User: The site on this bacterial YgiT-type zinc finger domain-containing protein mixes hydrophobic side chains, an acidic helix and a strand with available backbone groups. How can a nanobody cover the greasy parts while satisfying the polar ones?

Target: MKCHNCGGSFEQITTDLPFKTGPHSIIIIKELPVLQCGNCSEFLLEDAVMEKVDAIIAGTGKTVEVEILRYAA

Starting nanobody: QVQLVESGGGMVQPGGSLRLSCAASGFTFSDFTMSWVRRAPGKGPEWVSTINKDGDRTSYADSVKGRFTISRDNAKNTLYLQMNSLKPEDTALYYCTARHLERRGGIIYYYNYWGQGTQVTVSS

The predicted pose of the binder on its target:
Amino acid sequence: MKCHNCGGSFEQITTDLPFKTGPHSIIIIKELPVLQCGNCSEFLLEDAVMEKVDAIIAGTGKTVEVEILRYAA
Amino acid sequence: QVQLVESGGGMVQPGGSLRLSCAASGFTFSDFTMSWVRRAPGKGPEWVSTINKDGDRTSYADSVKGRFTISRDNAKNTLYLQMNSLKPEDTALYYCTARHLERRGGIIYYYNYWGQGTQVTVSS
Repeated sequence: MKCHNCGGSFEQITTDLPFKTGPHSIIIIKELPVLQCGNCSEFLLEDAVMEKVDAIIAGTGKTVEVEILRYAA
Repeated sequence: QVQLVESGGGMVQPGGSLRLSCAASGFTFSDFTMSWVRRAPGKGPEWVSTINKDGDRTSYADSVKGRFTISRDNAKNTLYLQMNSLKPEDTALYYCTARHLERRGGIIYYYNYWGQGTQVTVSS
């Protein structure tokens, strides 16, 4: 798959990403599978991965201010 | 005020068809990835289908592939789900969801909105 930013190639890696889910809320998802461009470091999350991310975030309580969760857990 | 309002649910016999609609307001619809998610009685949420912001890429759960078709009309701020060949196991509350990611300063700002759902019941 070609990078839309620079034309480089995407590689599948895992990384930890912080999601700001509200003004007082941040969810860090560890070991998230992403496609990262080897040239410019742009990254993409595939649809299936994002749907699981949506489910992980939905599973947290409304009062959560900071939480660290594993993608594969 | 963000609003997603689903409609088009109802009771149908196995093999029947329904078309769900989701009317969106209060946000820039064309910036959002849209999905259908369903909840069967006593079960957690199950992803059904996703359509990208331009409408040119779609994806489906294996359980609905070939039977359901997701579409959107960005001029009308409306998301659709055409459901054909319905089965009793499709019985669920169907939710419209909207997601947008904004990447800034190494942080991903996550926006996710849910409608109230529309009930689909497939029974003889």

Expert: The starting design relies mainly on CDR3, which pairs with the target strand at P18 and K20 and meets the helix at M50 and D54. Numbering runs sequentially along each chain, without an antibody scheme. All structures and binding outcomes here are computational estimates, and none has been measured.

User: What does I108V do in CDR3?

Expert: It is predicted to be tolerated, and the start remains the reference, meaning the best design so far. Valine keeps the backbone hydrogen bonds to target P18 and K20 and still rests against F19. Being shorter, it loses L17 and F43, at little apparent cost.

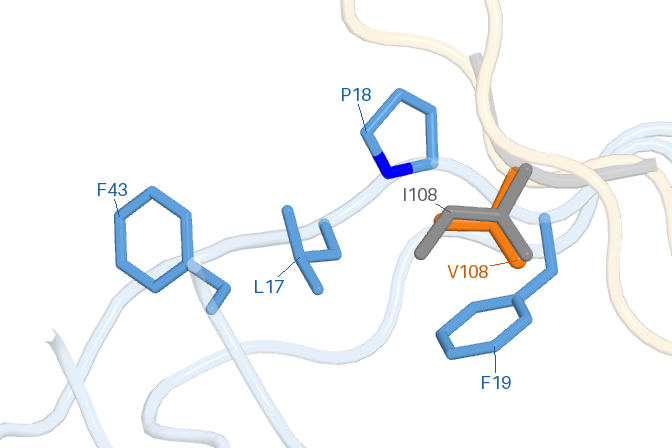
I108V beside target L17, P18, F19 and F43, with the old side chain gray, the new one orange and target residues blue. In every panel, a dashed line is a polar contact in that particular model; the description keeps to bonds found in a majority of the models.

User: And Y109D, next door?

Expert: Predicted affinity increases, making this variant the reference. Tyrosine lies against target K20, whereas aspartate only grazes it. A negative charge near that lysine may help, although no salt bridge is evident.

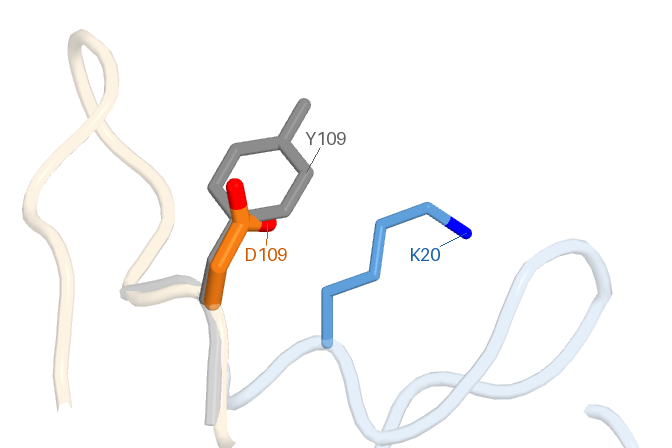
Y109D beside target K20.

User: What about L101I+R103F in the same loop?

Expert: The pair is predicted to be advantageous, and both are carried forward. I101 keeps leucine's contact with target M50. F103 gives up arginine's hydrogen bond to the target F43 backbone but covers both F43 and L45, plausibly a better match for this hydrophobic patch. Elsewhere, binder W47 and T50 lose interactions with target E51, and binder Y110 loses its packing against D54. Neither mutation can be credited alone.

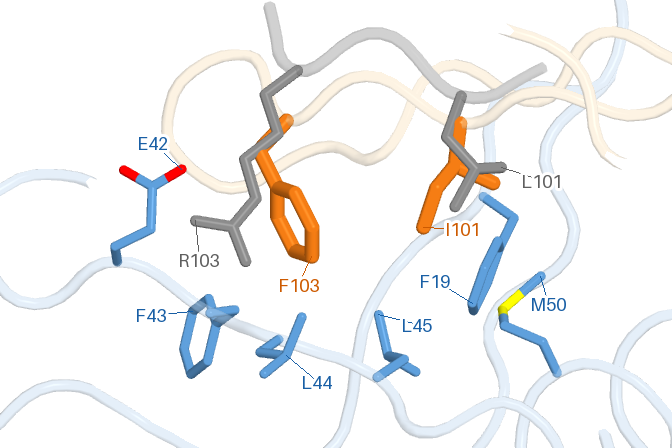
L101I+R103F with target residues including F43, L45 and M50.

User: How does Y110F fare?

Expert: Predicted affinity is far lower. In the reference, this CDR3 tyrosine nestles against target F19, T21 and I57, pairs with the K20 backbone and hydrogen-bonds to D54. The variant cannot be placed reliably on the target. Since phenylalanine lacks only the hydroxyl, the bond to D54 probably matters greatly.

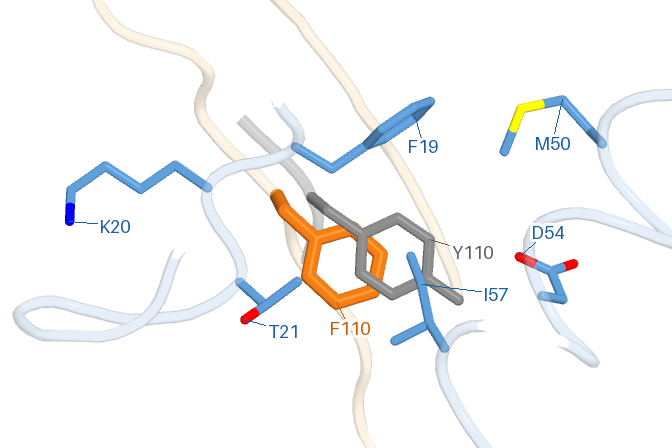
Y110F laid onto the reference pose, near target F19, T21, D54 and I57.

User: What happens with D109Q+Y110E?

Expert: The combination is predicted to be severely damaging, and no dependable binding geometry emerges. It removes the charge near target K20 and replaces the ring against F19 and I57 with an acid that could repel D54. Their separate costs are unknown.

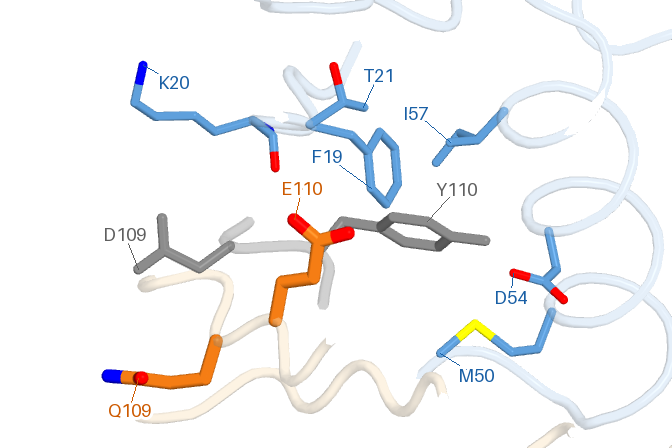
D109Q+Y110E with target F19, K20, D54 and I57.

User: And S59F+I108W?

Expert: Predicted affinity decreases sharply, with no trustworthy model of the complex. In the reference, CDR2 residue S59 hydrogen-bonds to target E51, while binder I108 fits against L17 and F19. Phenylalanine cannot make that bond and tryptophan may be too bulky, so either could be responsible.

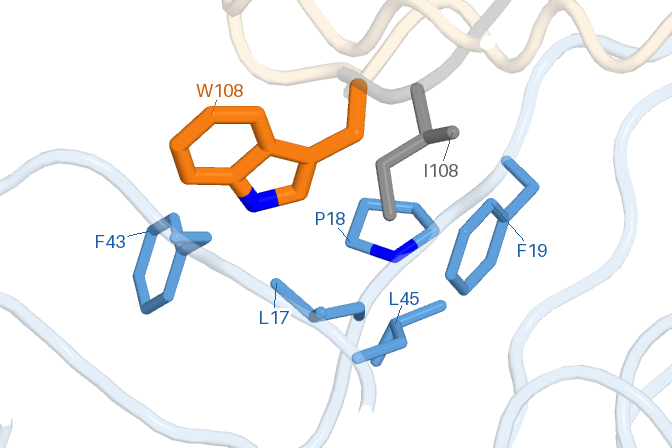
I108W with target L17, P18, F19, F43 and L45.

User: What does I108L do?

Expert: It is predicted to be strongly damaging. The contacts do not explain this, since leucine retains both the packing against target L17 and F19 and the backbone bonds to P18 and K20. Valine is tolerated in the starting design, so this position may prefer a beta-branched side chain, which suits an extended strand.

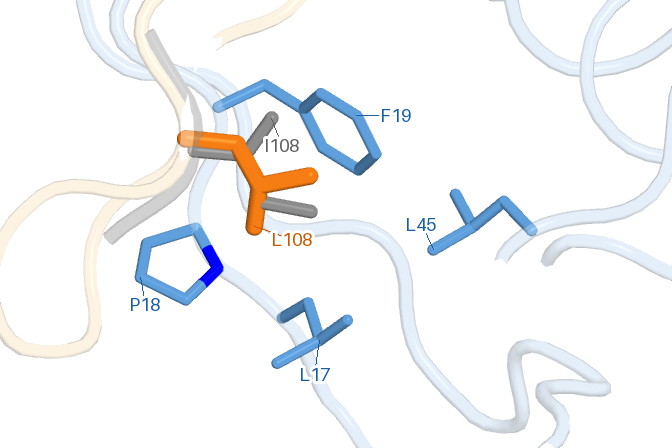
I108L with target L17, P18, F19 and L45.

User: How about R99K, early in CDR3?

Expert: Predicted affinity is much lower. Lysine preserves the salt bridge and packing with target D54 but loses arginine's contact with M50. Charge alone seems insufficient, and arginine's longer reach and flat guanidinium group may let it engage both helix residues.

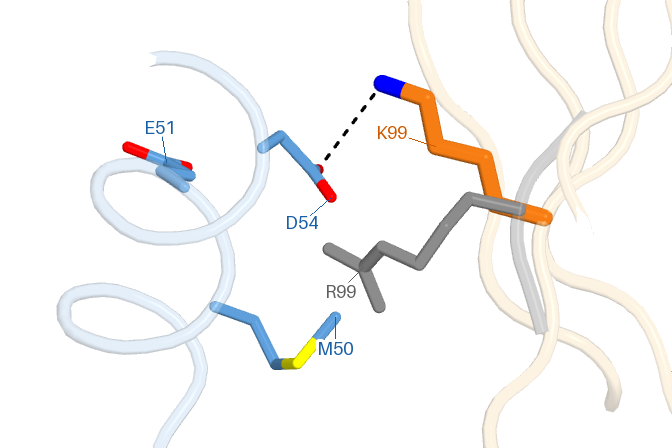
R99K with target M50, E51 and D54.

User: What is the effect of F103L?

Expert: Predicted affinity decreases, so phenylalanine stays. Leucine still meets target F43 but no longer reaches L45, and a new contact between binder Y110 and target M50 does not compensate. The larger ring probably covers the patch more fully.

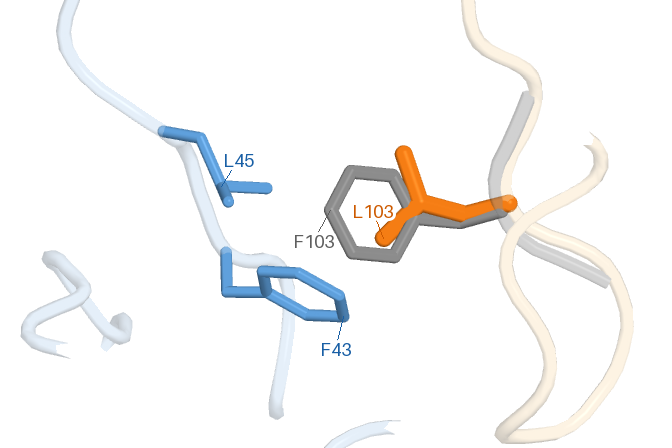
F103L with target F43 and L45.

User: And I107D+Y110W?

Expert: Together they are predicted to be highly damaging, leaving the binding arrangement uncertain. Aspartate puts a charge where binder I107 leans on target P18. Tryptophan is larger than Y110 and lacks its hydroxyl for bonding to target D54. Either change could account for the loss.

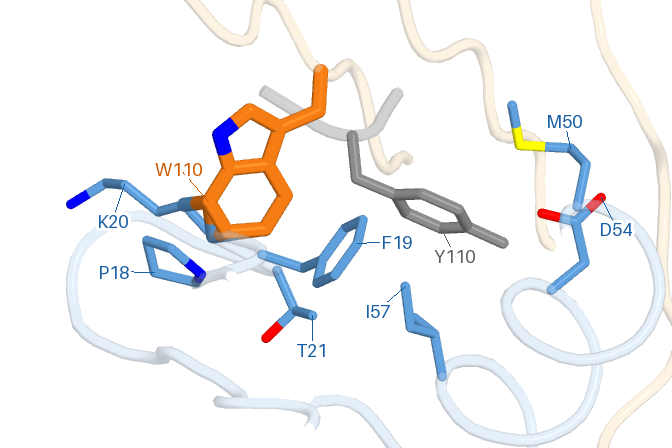
Y110W with target residues including F19, T21, D54 and I57.

User: What does R99Q give?

Expert: A large decrease in predicted affinity, without a reliable bound structure. Glutamine is polar but neutral and shorter than arginine, so it cannot form the salt bridge to target D54 and may also miss M50.

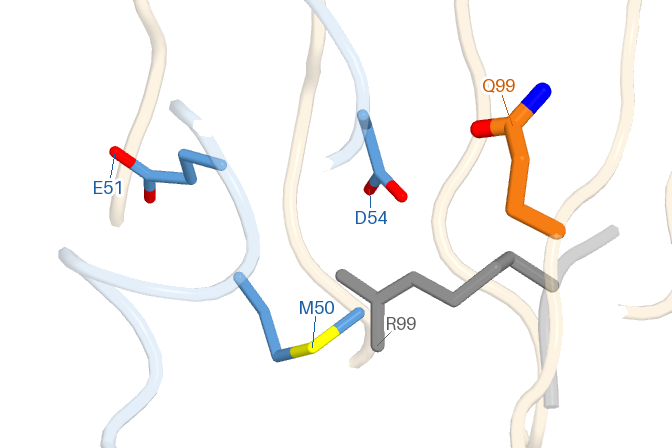
R99Q with target M50, E51 and D54.

User: How does H100R compare?

Expert: Predicted affinity is about the same, and the reference keeps histidine. Neither side chain makes a lasting contact with the target from this CDR3 position, which probably explains the indifference.

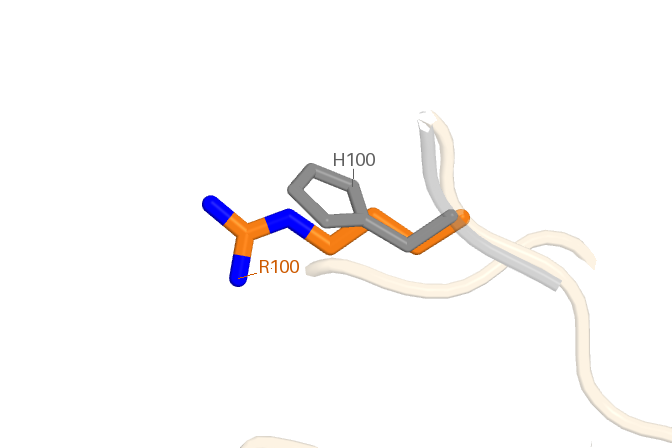
H100R, with no target residue close enough to draw.

User: What about R104Y?

Expert: Predicted affinity is lower. This CDR3 arginine only brushes target K20, and tyrosine finds no consistent partner. So small a change in contacts does not readily explain the decrease.

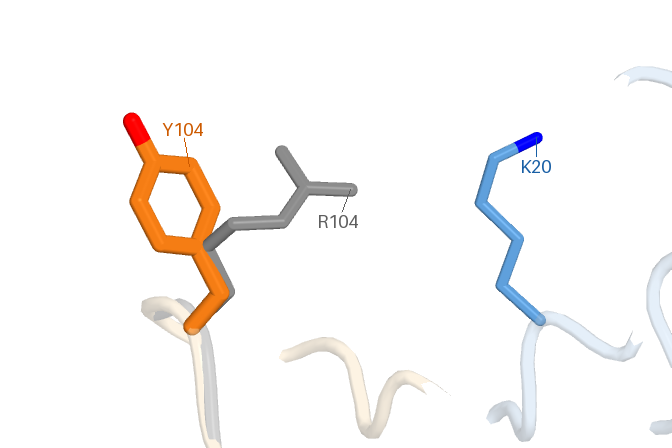
R104Y with target K20.

User: And R99G?

Expert: It is predicted to be very damaging, and the nanobody has no credible placement. Glycine removes the whole side chain that engages target M50 and D54, and may also loosen the loop. Like lysine and glutamine, it points to a specific preference for arginine.

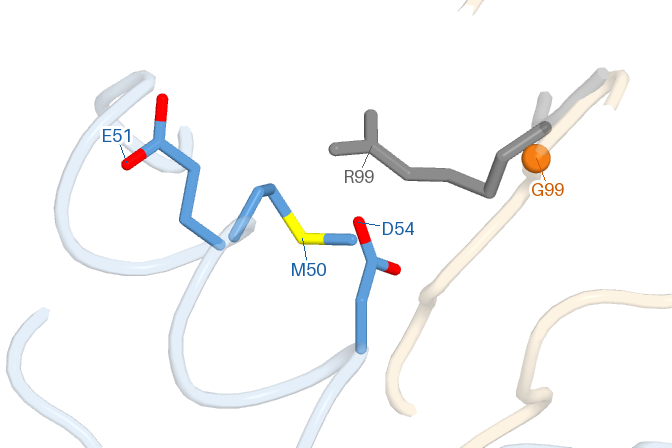
R99G laid onto the reference pose, with target M50, E51 and D54.

User: What comes of T50R+Y110V?

Expert: Predicted affinity decreases steeply, and the variant's contacts cannot be assigned with confidence. CDR2 residue T50 only skims target E51, and arginine might crowd that space despite its complementary charge. Valine removes both the ring and the hydroxyl of binder Y110. Given Y110F, that could suffice, but the effect of T50R is not isolated.

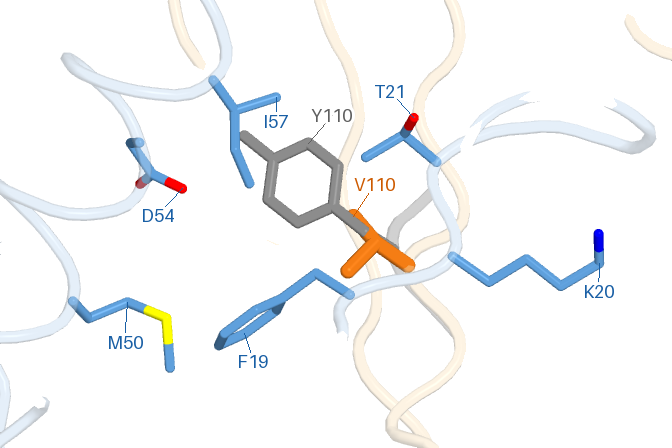
Y110V with target F19, T21, D54 and I57.

User: How does R57Y fare in CDR2?

Expert: Predicted affinity is higher, and this variant becomes the reference. Arginine's salt bridge to target D47 gives way to a tyrosine that lies against D47 and A48 and hydrogen-bonds to E51. Binder N52 also gains packing and a hydrogen bond with D47, while framework W47 regains contact with E51. This broader fit along the helix appears to outweigh the lost ion pair.

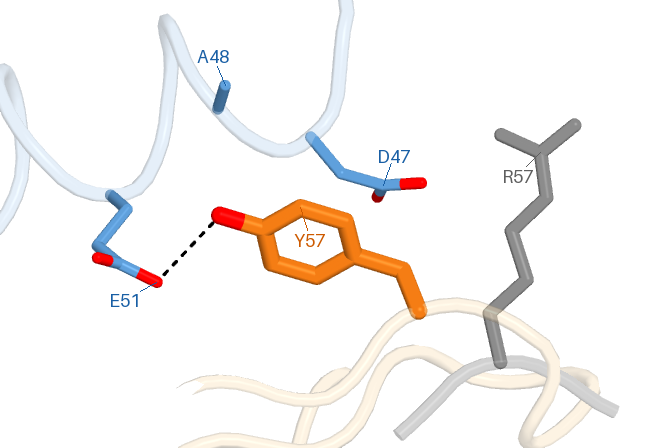
R57Y with target D47, A48 and E51.

User: What does K53D do in that loop?

Expert: The charge reversal is predicted to be tolerated, with no clear gain, so lysine stays. Neither residue engages the target persistently, suggesting that this position lies outside the working interface.

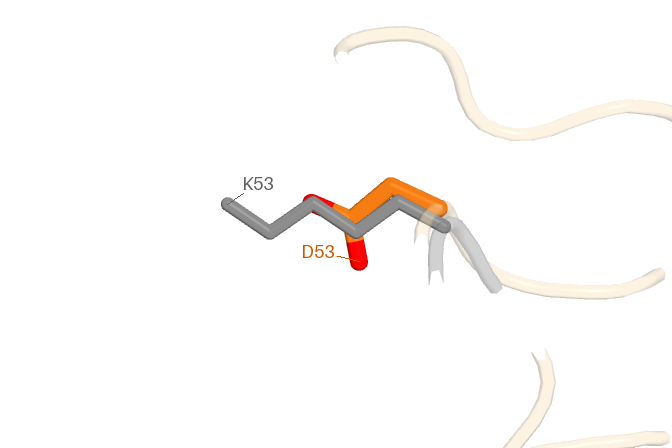
K53D, with no target residue close enough to draw.

User: And R104N?

Expert: Predicted affinity is essentially unchanged, and the reference stands. Asparagine loses the faint contact with target K20, just as tyrosine does. The R104Y penalty therefore probably reflects something about tyrosine itself, perhaps its bulky ring.

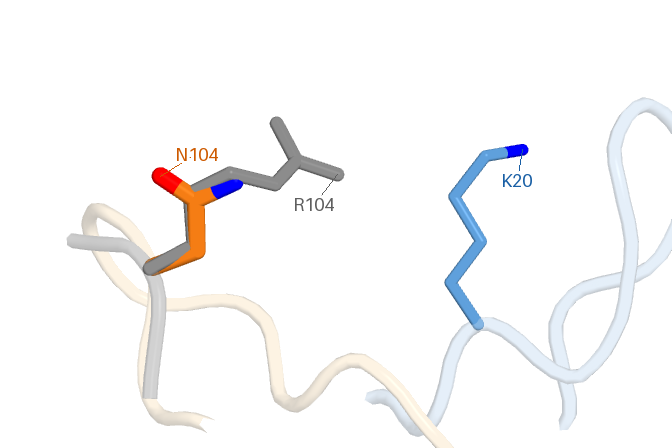
R104N with target K20.

User: Which design is best overall?

Expert: The one carrying R57Y+L101I+R103F+Y109D, whose predicted affinity is far higher than the start's and whose interface is modelled with confidence.

Its sequence: QVQLVESGGGMVQPGGSLRLSCAASGFTFSDFTMSWVRRAPGKGPEWVSTINKDGDYTSYADSVKGRFTISRDNAKNTLYLQMNSLKPEDTALYYCTARHIEFRGGIIDYYNYWGQGTQVTVSS

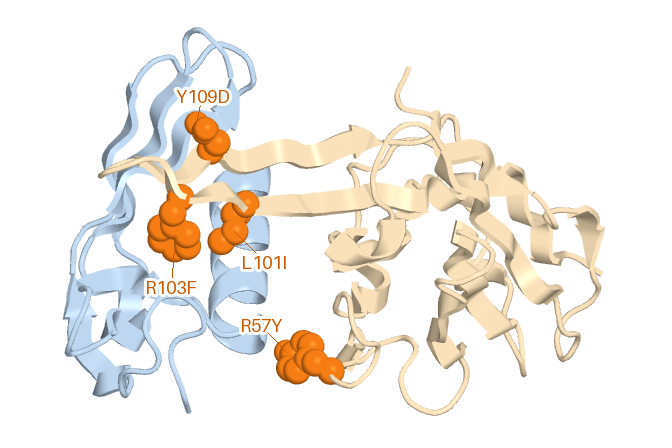
The whole final complex, with the target pale blue, the binder pale orange and side chains that differ from the start as orange spheres.

User: What does this target want from a binder?

Expert: The predictions favor a CDR3 that pairs with the target strand through the backbones of binder positions 108 and 110. At 108 they favor a beta-branched hydrophobic residue against target F19. At 110 they favor tyrosine, with its ring among target F19, T21, M50 and I57 and a hydrogen bond to D54. Arginine at 99 engages both D54 and M50. Around this core, the best design has isoleucine at 101 on target M50, phenylalanine at 103 across F43 and L45, and aspartate at 109 near K20.

Along the acidic helix, the models favor packing combined with hydrogen bonds: binder N52 meets target D47, while binder W47, Y57 and S59 meet E51. Binder positions 53 and 100 appear more forgiving, and 104 accepts asparagine but disfavors tyrosine.

The predictions argue against replacing R99 or Y110, or putting leucine at 103 or 108. Even conservative swaps such as R99K, I108L and Y110F carry large predicted costs, so shape and hydrogen bonding seem to matter here alongside charge and hydrophobicity.